# Mutations in an antibody Fv against a Bacillus DUF1798 family protein

The target is a DUF1798 family protein from Bacillus: MDEQSNLWILTSELLKLVQQADEVYETVRSTGKEMDFYTEVKPFADKMKSLSDEWEAEAKKWLMSQKPKYIHKQQITATLENLQIIAVQAFFPKTSYSRFKQTVHSVEYVLNEVKRNVHDGESPKNVINDNES

The starting Fv, numbered sequentially along each chain: VH: QVQLQQSGPRLVRPSQTLSLTCAISGDSIDAQLLAWSWIRQSPSRGLEWLGRTFFLDGQSNDYAVSVKSRITVNPDTSRNQFTLQLNSVTPEDTALYYCARSDILTGPFEIWGQGTLVTVSS VL: QSALTQPASVSGSPGQSITISCTGTSSDTNGLQLVSWYQQHPDKAPKVLLYEVNKRASGVSSRFSGSKSGNTASLTISGLQAEDQADYHCSSYDKTNPLVFGGGTKLTVL

The predicted pose of the binder on its target:
Amino acid sequence: MDEQSNLWILTSELLKLVQQADEVYETVRSTGKEMDFYTEVKPFADKMKSLSDEWEAEAKKWLMSQKPKYIHKQQITATLENLQIIAVQAFFPKTSYSRFKQTVHSVEYVLNEVKRNVHDGESPKNVINDNES
Amino acid sequence: QVQLQQSGPRLVRPSQTLSLTCAISGDSIDAQLLAWSWIRQSPSRGLEWLGRTFFLDGQSNDYAVSVKSRITVNPDTSRNQFTLQLNSVTPEDTALYYCARSDILTGPFEIWGQGTLVTVSS
Amino acid sequence: QSALTQPASVSGSPGQSITISCTGTSSDTNGLQLVSWYQQHPDKAPKVLLYEVNKRASGVSSRFSGSKSGNTASLTISGLQAEDQADYHCSSYDKTNPLVFGGGTKLTVL
């Protein structure tokens, strides 16, 4: 089994964190529960920041080398910002349901597009315009 | 560049309310993940964090336990500024007051205002 | 009084390394979990040097480094320079009081 690219791995881990944020938000919204800062809020936000910073660096290198059709640098930057925002917003019951869900869906869309295009770019039969750097 | 510009009276009488304003340029007071604090400094107590305001899809405040009963920090999004109100002041509230910006989750205070020396005296 | 204890003063000569300590007073480990360090020259606002124990703020020289052992955090300044003469403050985040500062340390460069 070939090792998955680092970008694919990071993107997959971020999708898991987004799903966890969505689940936390549903719990916080329905119960009003205050989460513990040191054991719950900060560890999650720090994990999201660390992975998303690494993901952005890898995604920007990938954009320059592979030049996928429908993914642009601005989407990567916006997705980084949104990842780091939802990681904190998820713990606050005052967070708007509709805005939070819209942000989650927007982030998931870009992450899934990156994940799909990294996989497709690794397939030998999709090596069209492979001379581009 | 982000800049914080402070204003307000420098002399306040005991039992009155100390009121200071911090105007923000180069950033928005309601920017996500940022917090806007008041910090004071005196020779006897050193640096002392007083409280903060922040927006995380809604306005919130945190206050130091030592002043919690007397303090209010109010944001003004239309003027892009925030105020400190400290009620029932005594001479022990004499200090150099700073406003500062930080990350909402224990990030350092990276941007500071110029400082305002407030004297509480008859 | 401050919950974080710093020496009132330290001194060193140009080129030396010096260390400034910041000690929590509680057996509770919360006092030093997220230590930051600030430099303050006379009549100036503090400037952040380090955060989260050992992370340097943007533009801060690698001569400044941080560490933590048990209930004591340390700021180390290597290759001491005259411009390092200033007051140094530690701070930490505590869940009952989001930020606590140490009493400050005056560094004199001889």
């Amino acid at each position: 089994m070939d090792e998955q690219s680092n970008l694919w791995i990071l993107t997959s881990e971020l999708l898991k964190l987004v799903q966890q944020a969505d689940e936390v938000y549903e719990t916080v919204r329905s119960t009003g529960k205050e989460m513990d800062f040191y054991t719950e809020v900060k560890p999650f936000a720090d994990k999201m920041k660390s992975l998303s910073d690494e993901w952005e660096a890898e995604a920007k290198k990938w954009l320059m080398s592979q030049k996928p059709k429908y993914i642009h640098k601005q989407q990567i930057t916006a997705t980084l910002e949104n990842l780091q925002i939802i990681a904190v917003q998820a713990f606050f019951p005052k967070t708007s349901y509709s805005r939070f869900k819209q942000t989650v869906h927007s982030v998931e869309y870009v992450l899934n597009e990156v994940k799909r295009n990294v996989h497709d770019g690794e397939s030998p039969k999709n090596v069209i315009n492979d001379n581009e750097s | 560049q982000v800049q914080l510009q402070q204003s307000g009276p420098r002399l306040v009488r005991p039992s009155q309310t100390l009121s200071l304003t911090c105007a923000i340029s180069g950033d928005s007071i309601d920017a996500q993940l940022l917090a806007w604090s008041w910090i004071r400094q005196s020779p006897s107590r050193g640096l002392e964090w007083l409280g903060r305001t922040f927006f995380l899809d809604g306005q919130s405040n945190d206050y130091a336990v030592s002043v919690k009963s007397r303090i209010t920090v109010n944001p003004d999004t239309s003027r892009n500024q925030f105020t400190l109100q400290l009620n029932s002041v005594t001479p022990e509230d004499t200090a150099l007051y700073y406003c500062a910006r930080s990350d909402i989750l224990t990030g350092p205070f990276e941007i500071w205002g110029q400082g305002t020396l407030v004297t509480v005296s008859s | 009084q401050s919950a974080l204890t710093q020496p009132a003063s330290v001194s060193g000569s140009p080129g030396q390394s010096i260390t400034i300590s910041c000690t929590g007073t509680s057996s509770d480990t919360n006092g030093l979990q997220l230590v930051s360090w600030y430099q303050q020259h006379p009549d100036k606002a503090p400037k952040v040097l380090l955060y989260e124990v050992n992370k340097r703020a943007s533009g801060v020289s690698s001569r400044f480094s941080g560490s933590k052992s048990g209930n004591t955090a340390s700021l180390t300044i290597s290759g001491l320079q005259a411009e390092d003469q200033a007051d140094y403050h530690c701070s930490s985040y505590d869940k009952t009081n989001p930020l606590v500062f140490g009493g400050g340390t005056k560094l004199t460069v001889l």

Every structure and effect described here is predicted, and no binding measurements are involved.

## Light Leu34Ile and light Tyr93Leu

Combining light Leu34Ile in CDR-L1 with light Tyr93Leu in CDR-L3 makes predicted affinity fall sharply, so the starting design remains the incumbent, the best so far. In that design, light Leu34 rests against target Tyr38 and Lys42, and light Tyr93 also meets Tyr38. The mutant cannot be placed reliably on the target. Altered branching and a missing ring may spoil the fit around Tyr38, but their effects cannot be separated.

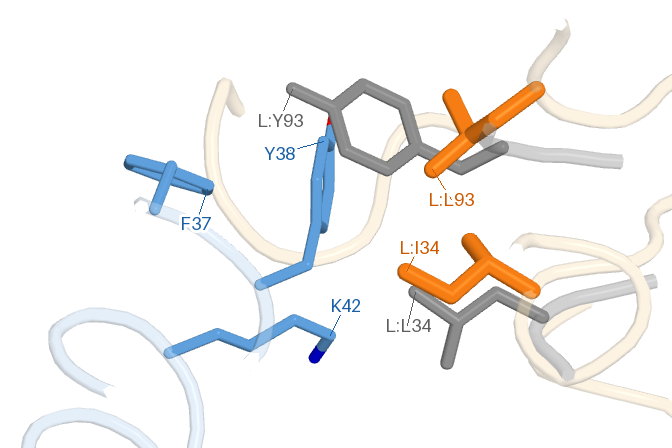
Light Leu34Ile and Tyr93Leu, with old side chains in gray, new ones in orange, and target Phe37, Tyr38 and Lys42 in blue. Only one of the repeated predictions is pictured each time, with dashes for its possible hydrogen bonds; only those that persist from model to model count as bonds in the text.

## Heavy Gly107Leu

With heavy Gly107Leu in CDR-H3, the modelled interface improves, and this mutant becomes the incumbent. Neither glycine nor leucine touches the target consistently, although light Asn30 replaces light Tyr93 against target Tyr38. Leucine allows fewer backbone conformations than glycine, so it may help indirectly by steadying the loop.

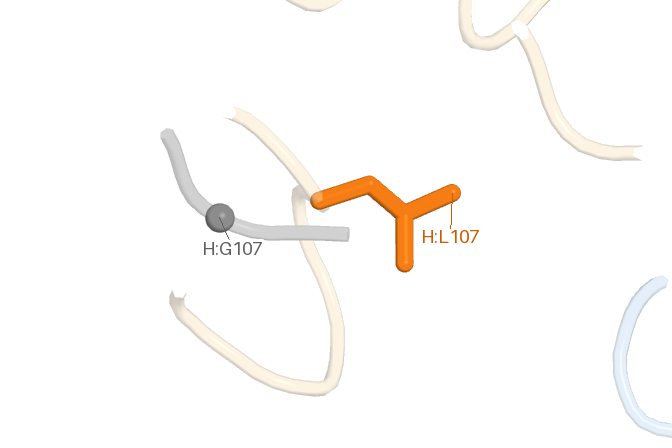
Heavy Gly107Leu in close-up.

## Light Leu34Trp

The light Leu34Trp mutant is predicted to bind worse and is set aside. In the incumbent, this CDR-L1 leucine reaches target Phe37 as well as Tyr38 and Lys42. Tryptophan loses Phe37, and light Asn30 and Gln33 leave Tyr38 as light Tyr93 returns to it. The indole ring is probably too bulky to sit where leucine does.

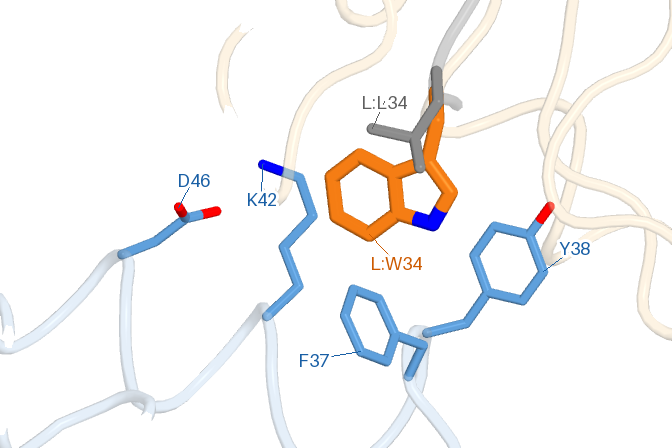
Light Leu34Trp with target Phe37, Tyr38, Lys42 and Asp46.

## Heavy Gln32Met and light Tyr93Met

Together, heavy Gln32Met in CDR-H1 and light Tyr93Met in CDR-L3 are expected to reduce affinity, and neither is kept. Heavy Met32 lies against target Ile85, as the glutamine does. Light Met93 retains the tyrosine's contact with target Phe37 and adds Tyr38, which light Gln33 loses. Flexible methionines may be poor substitutes for an amide and a rigid ring, but the contacts single out neither mutation.

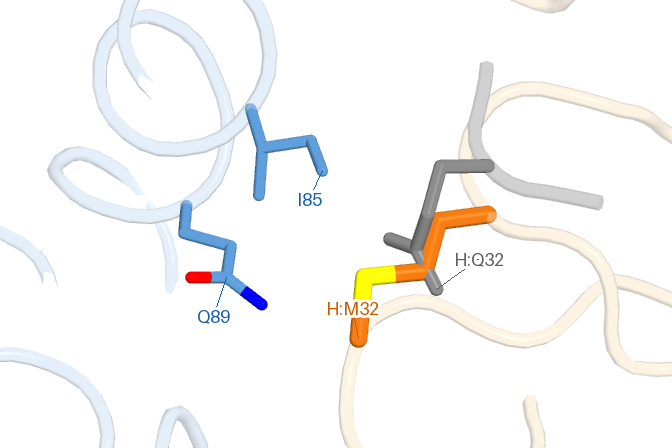
Heavy Gln32Met with target Ile85 and Gln89.

## Heavy Asp57Asn

Heavy Asp57Asn in CDR-H2 is predicted to impair binding, so the aspartate stays. It forms a salt bridge with target Arg99, hydrogen bonds to the backbone of Ser96 and lies against Thr95. Asparagine only grazes this region, while light Tyr93 regains target Tyr38. Since the side chains are nearly the same size, the likely cause is the lost negative charge.

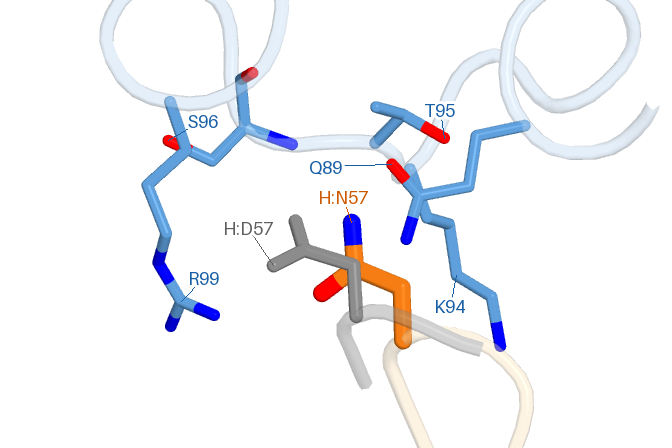
Heavy Asp57Asn with target Gln89, Lys94, Thr95, Ser96 and Arg99.

## Light Glu52Met

Predicted affinity falls steeply with light Glu52Met in CDR-L2, and the incumbent stands. The glutamate pairs with positively charged target Lys42 but also sits near the like charge of target Asp46. Methionine removes both attraction and repulsion, and no dependable binding geometry emerges. The salt bridge appears to be worth more than the repulsion costs.

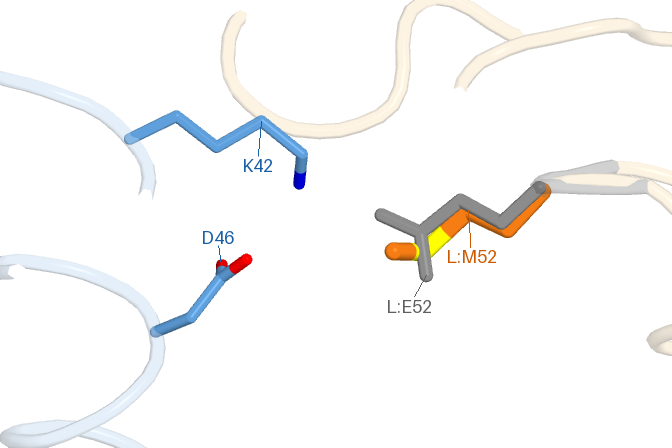
Light Glu52Met overlaid on the incumbent's pose, with target Lys42 and Asp46.

## Heavy Leu105Gly

The heavy Leu105Gly mutant, altered in CDR-H3, is predicted to bind far worse and is dropped. The leucine nestles among target Phe37, Ala45 and Val88, while its backbone hydrogen bonds to Lys42. The mutant's placement is too uncertain to assign contacts. Glycine presumably leaves this hydrophobic patch uncovered and may also loosen the loop.

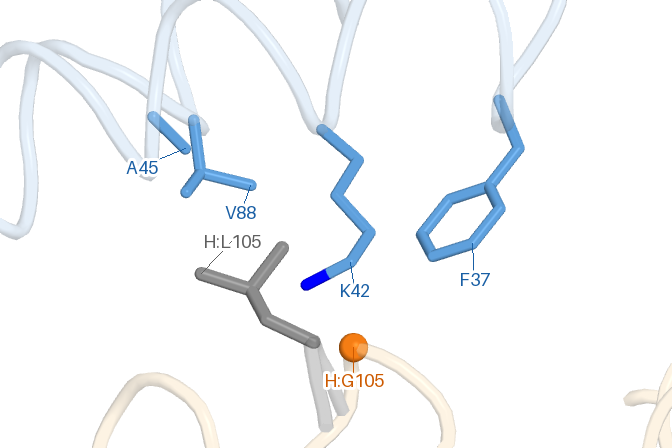
Heavy Leu105Gly overlaid on the incumbent's pose, with target Phe37, Lys42, Ala45 and Val88.

## Heavy Ala35Val and heavy Ser60Asn

Pairing heavy Ala35Val in CDR-H1 with heavy Ser60Asn in CDR-H2 makes predicted affinity rise sharply, and both enter the incumbent. Heavy position 35 has no lasting target contact before or after. Heavy Ser60 only brushes target Lys94, whereas the asparagine settles against target Phe92.

Elsewhere, heavy Leu33 gains target Ile85, heavy Phe54 meets target Phe92, and heavy Leu107 reaches target Phe37, although light Asn30 leaves target Tyr38. This broader hydrophobic packing suggests better seated heavy chain loops. Either mutation, or both, could be responsible.

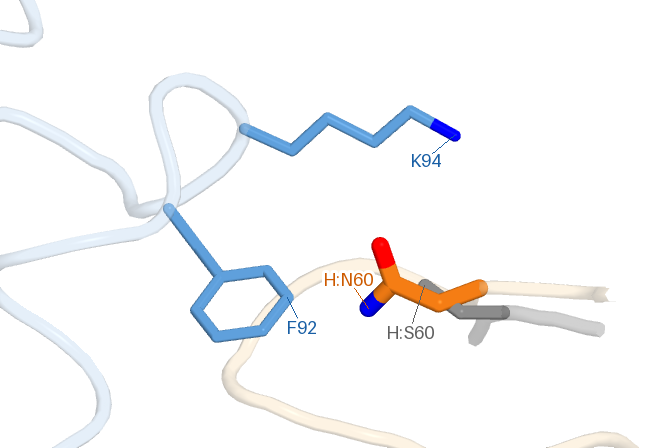
Heavy Ser60Asn with target Phe92 and Lys94.

## Heavy Gln59Trp

Heavy Gln59Trp in CDR-H2 is expected to enhance affinity and is carried forward. The glutamine's backbone hydrogen bonds to target Lys94, which tryptophan merely skims, so the benefit probably arises through its neighbours. The backbone of heavy Leu56 gains a hydrogen bond to target Thr95. Heavy Asp57 now touches and hydrogen bonds to target Gln89, giving up its Thr95 contact and its side-chain bond to the Ser96 backbone.

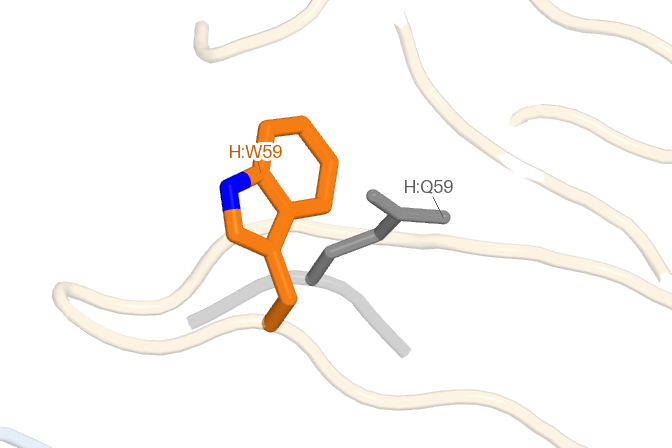
Heavy Gln59Trp in close-up.

## Heavy Asn60Ser and light Leu34Phe

When the reversion heavy Asn60Ser accompanies light Leu34Phe, the modelled interface deteriorates greatly, and the incumbent is retained. Heavy position 60 now only brushes target Phe92 and Lys94, whichever residue it holds. Light Phe34 keeps target Tyr38 and Lys42 but loses Phe37. Heavy Leu105 also loses Phe37, and light Gln33 leaves Tyr38. The resemblance to light Leu34Trp suggests that a ring fits poorly here, though the reversion may contribute.

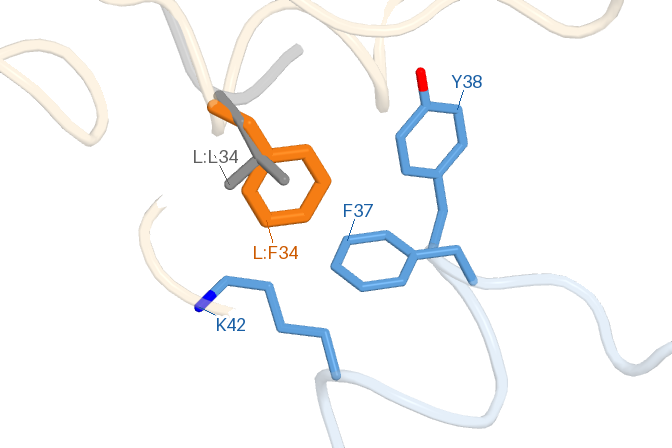
Light Leu34Phe with target Phe37, Tyr38 and Lys42.

## Heavy Gly58Tyr

Predicted affinity falls with heavy Gly58Tyr in CDR-H2, so glycine is kept. Glycine scarcely reaches target Lys94, while tyrosine spreads across Phe92, Lys94 and Thr95, and heavy Leu33 gains target Gln84. However, heavy Asp57 abandons target Gln89 for its earlier arrangement with Thr95 and Ser96, and heavy Leu56 loses its backbone bond to Thr95. The added packing apparently fails to repay the disturbance to the loop.

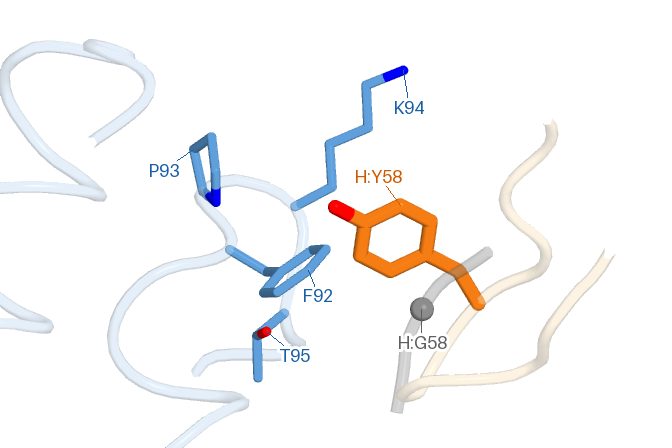
Heavy Gly58Tyr with target Phe92, Pro93, Lys94 and Thr95.

## Heavy Leu105Trp

Heavy Leu105Trp in CDR-H3 is predicted to impair binding severely and is rejected. Tryptophan preserves the backbone bond to target Lys42 and the contact with Ala45, but trades Phe37 and Val88 for the polar Lys49 and Gln84. CDR-H2 also loses its hydrogen bonds to target Thr95 and Gln89. Taken with the glycine mutant, this suggests a hydrophobic site that needs filling but has limited room.

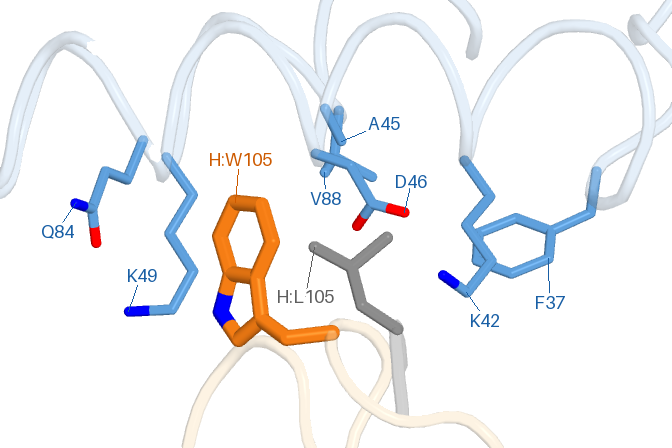
Heavy Leu105Trp with target Phe37, Lys42, Ala45, Lys49, Gln84 and Val88.

## Light Gln33Arg

Light Gln33Arg in CDR-L1 leaves predicted affinity essentially unchanged, and the incumbent keeps its glutamine. Both residues lean against target Tyr38, and arginine gains no salt bridge. The methylene groups common to both side chains may be all this contact needs.

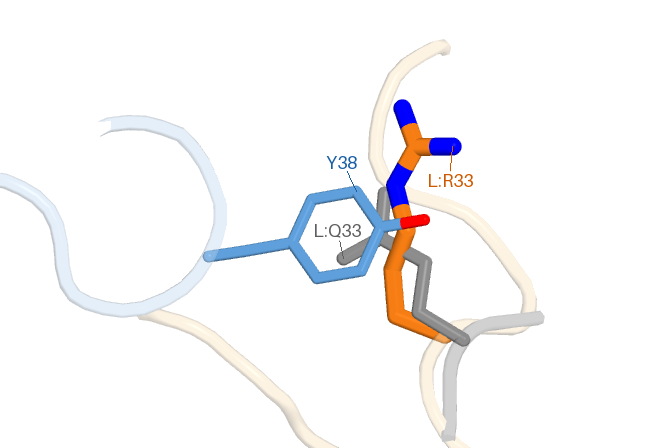
Light Gln33Arg with target Tyr38.

## Heavy Leu33Phe

With heavy Leu33Phe in CDR-H1, the Fv is predicted to bind much worse, so leucine stays. Phenylalanine keeps the leucine's contacts with target Ile85 and Val88 and adds Gln84. Yet heavy Gln32 and Asp57 lose their hydrogen bonds to target Gln89, and heavy Leu56 loses its bond to target Thr95. Heavy Asp57 regains its side-chain bond to the target Ser96 backbone. The larger ring may push nearby polar groups out of alignment.

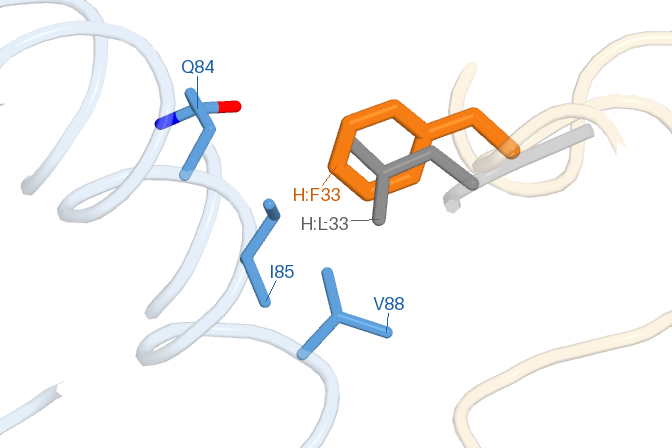
Heavy Leu33Phe with target Gln84, Ile85 and Val88.

## Heavy Pro108Thr

Heavy Pro108Thr in CDR-H3 is expected to reduce affinity and is not adopted. Neither residue makes a persistent target contact, so the contacts do not explain the result. Proline's constrained backbone may help hold the loop in shape.

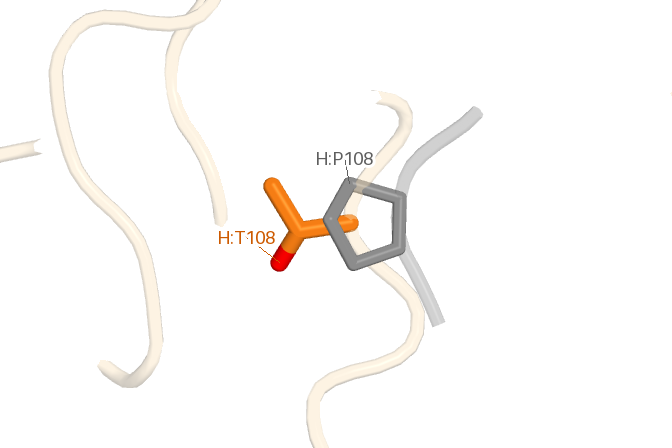
Heavy Pro108Thr in close-up.

## The final design

The best design of the series carries heavy Ala35Val, Gln59Trp, Ser60Asn and Gly107Leu. It is predicted to bind far better than the start, and its interface is modelled with confidence.

Its sequence: VH: QVQLQQSGPRLVRPSQTLSLTCAISGDSIDAQLLVWSWIRQSPSRGLEWLGRTFFLDGWNNDYAVSVKSRITVNPDTSRNQFTLQLNSVTPEDTALYYCARSDILTLPFEIWGQGTLVTVSS VL: QSALTQPASVSGSPGQSITISCTGTSSDTNGLQLVSWYQQHPDKAPKVLLYEVNKRASGVSSRFSGSKSGNTASLTISGLQAEDQADYHCSSYDKTNPLVFGGGTKLTVL

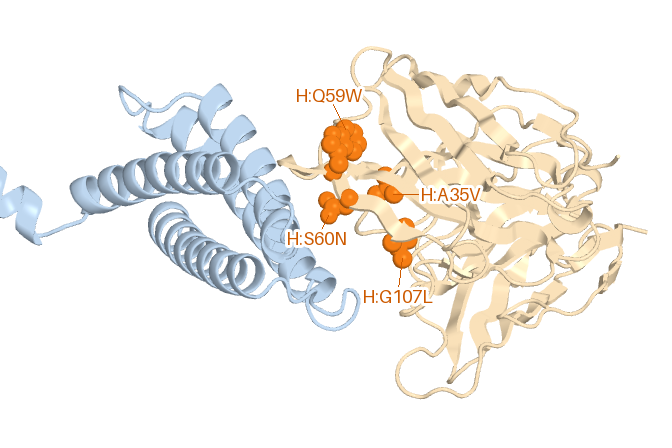
The whole final complex, with the target in pale blue, the Fv in pale orange and side chains that differ from the start as orange spheres.

## What this target wants from a binder

The predictions favor medium-sized hydrophobic side chains at the core: heavy Leu105 against target Phe37, Ala45 and Val88, heavy Leu33 against target Ile85 and Val88, and light Leu34 against target Phe37, Tyr38 and Lys42. Around them, heavy Phe54, Leu56 and Ile104 cover target Phe92, while heavy Leu107 and light Tyr93 help cover target Phe37.

They also favor acids at heavy 57 and light 52, facing target Arg99 and Lys42 respectively, and intact hydrogen bonds to target Gln89 and Thr95. Light Lys95 pairs with target Asp36, though no mutant tests its value. Light position 33 accepts glutamine or arginine.

In supporting positions, the models prefer heavy Gly58, Trp59 and Pro108, and heavy Val35 together with Asn60, probably for their influence on loop shape. They argue against neutralizing either acid, removing the side chain at heavy 105, or replacing the core leucines with aromatic rings, even when a larger residue reaches more of the target.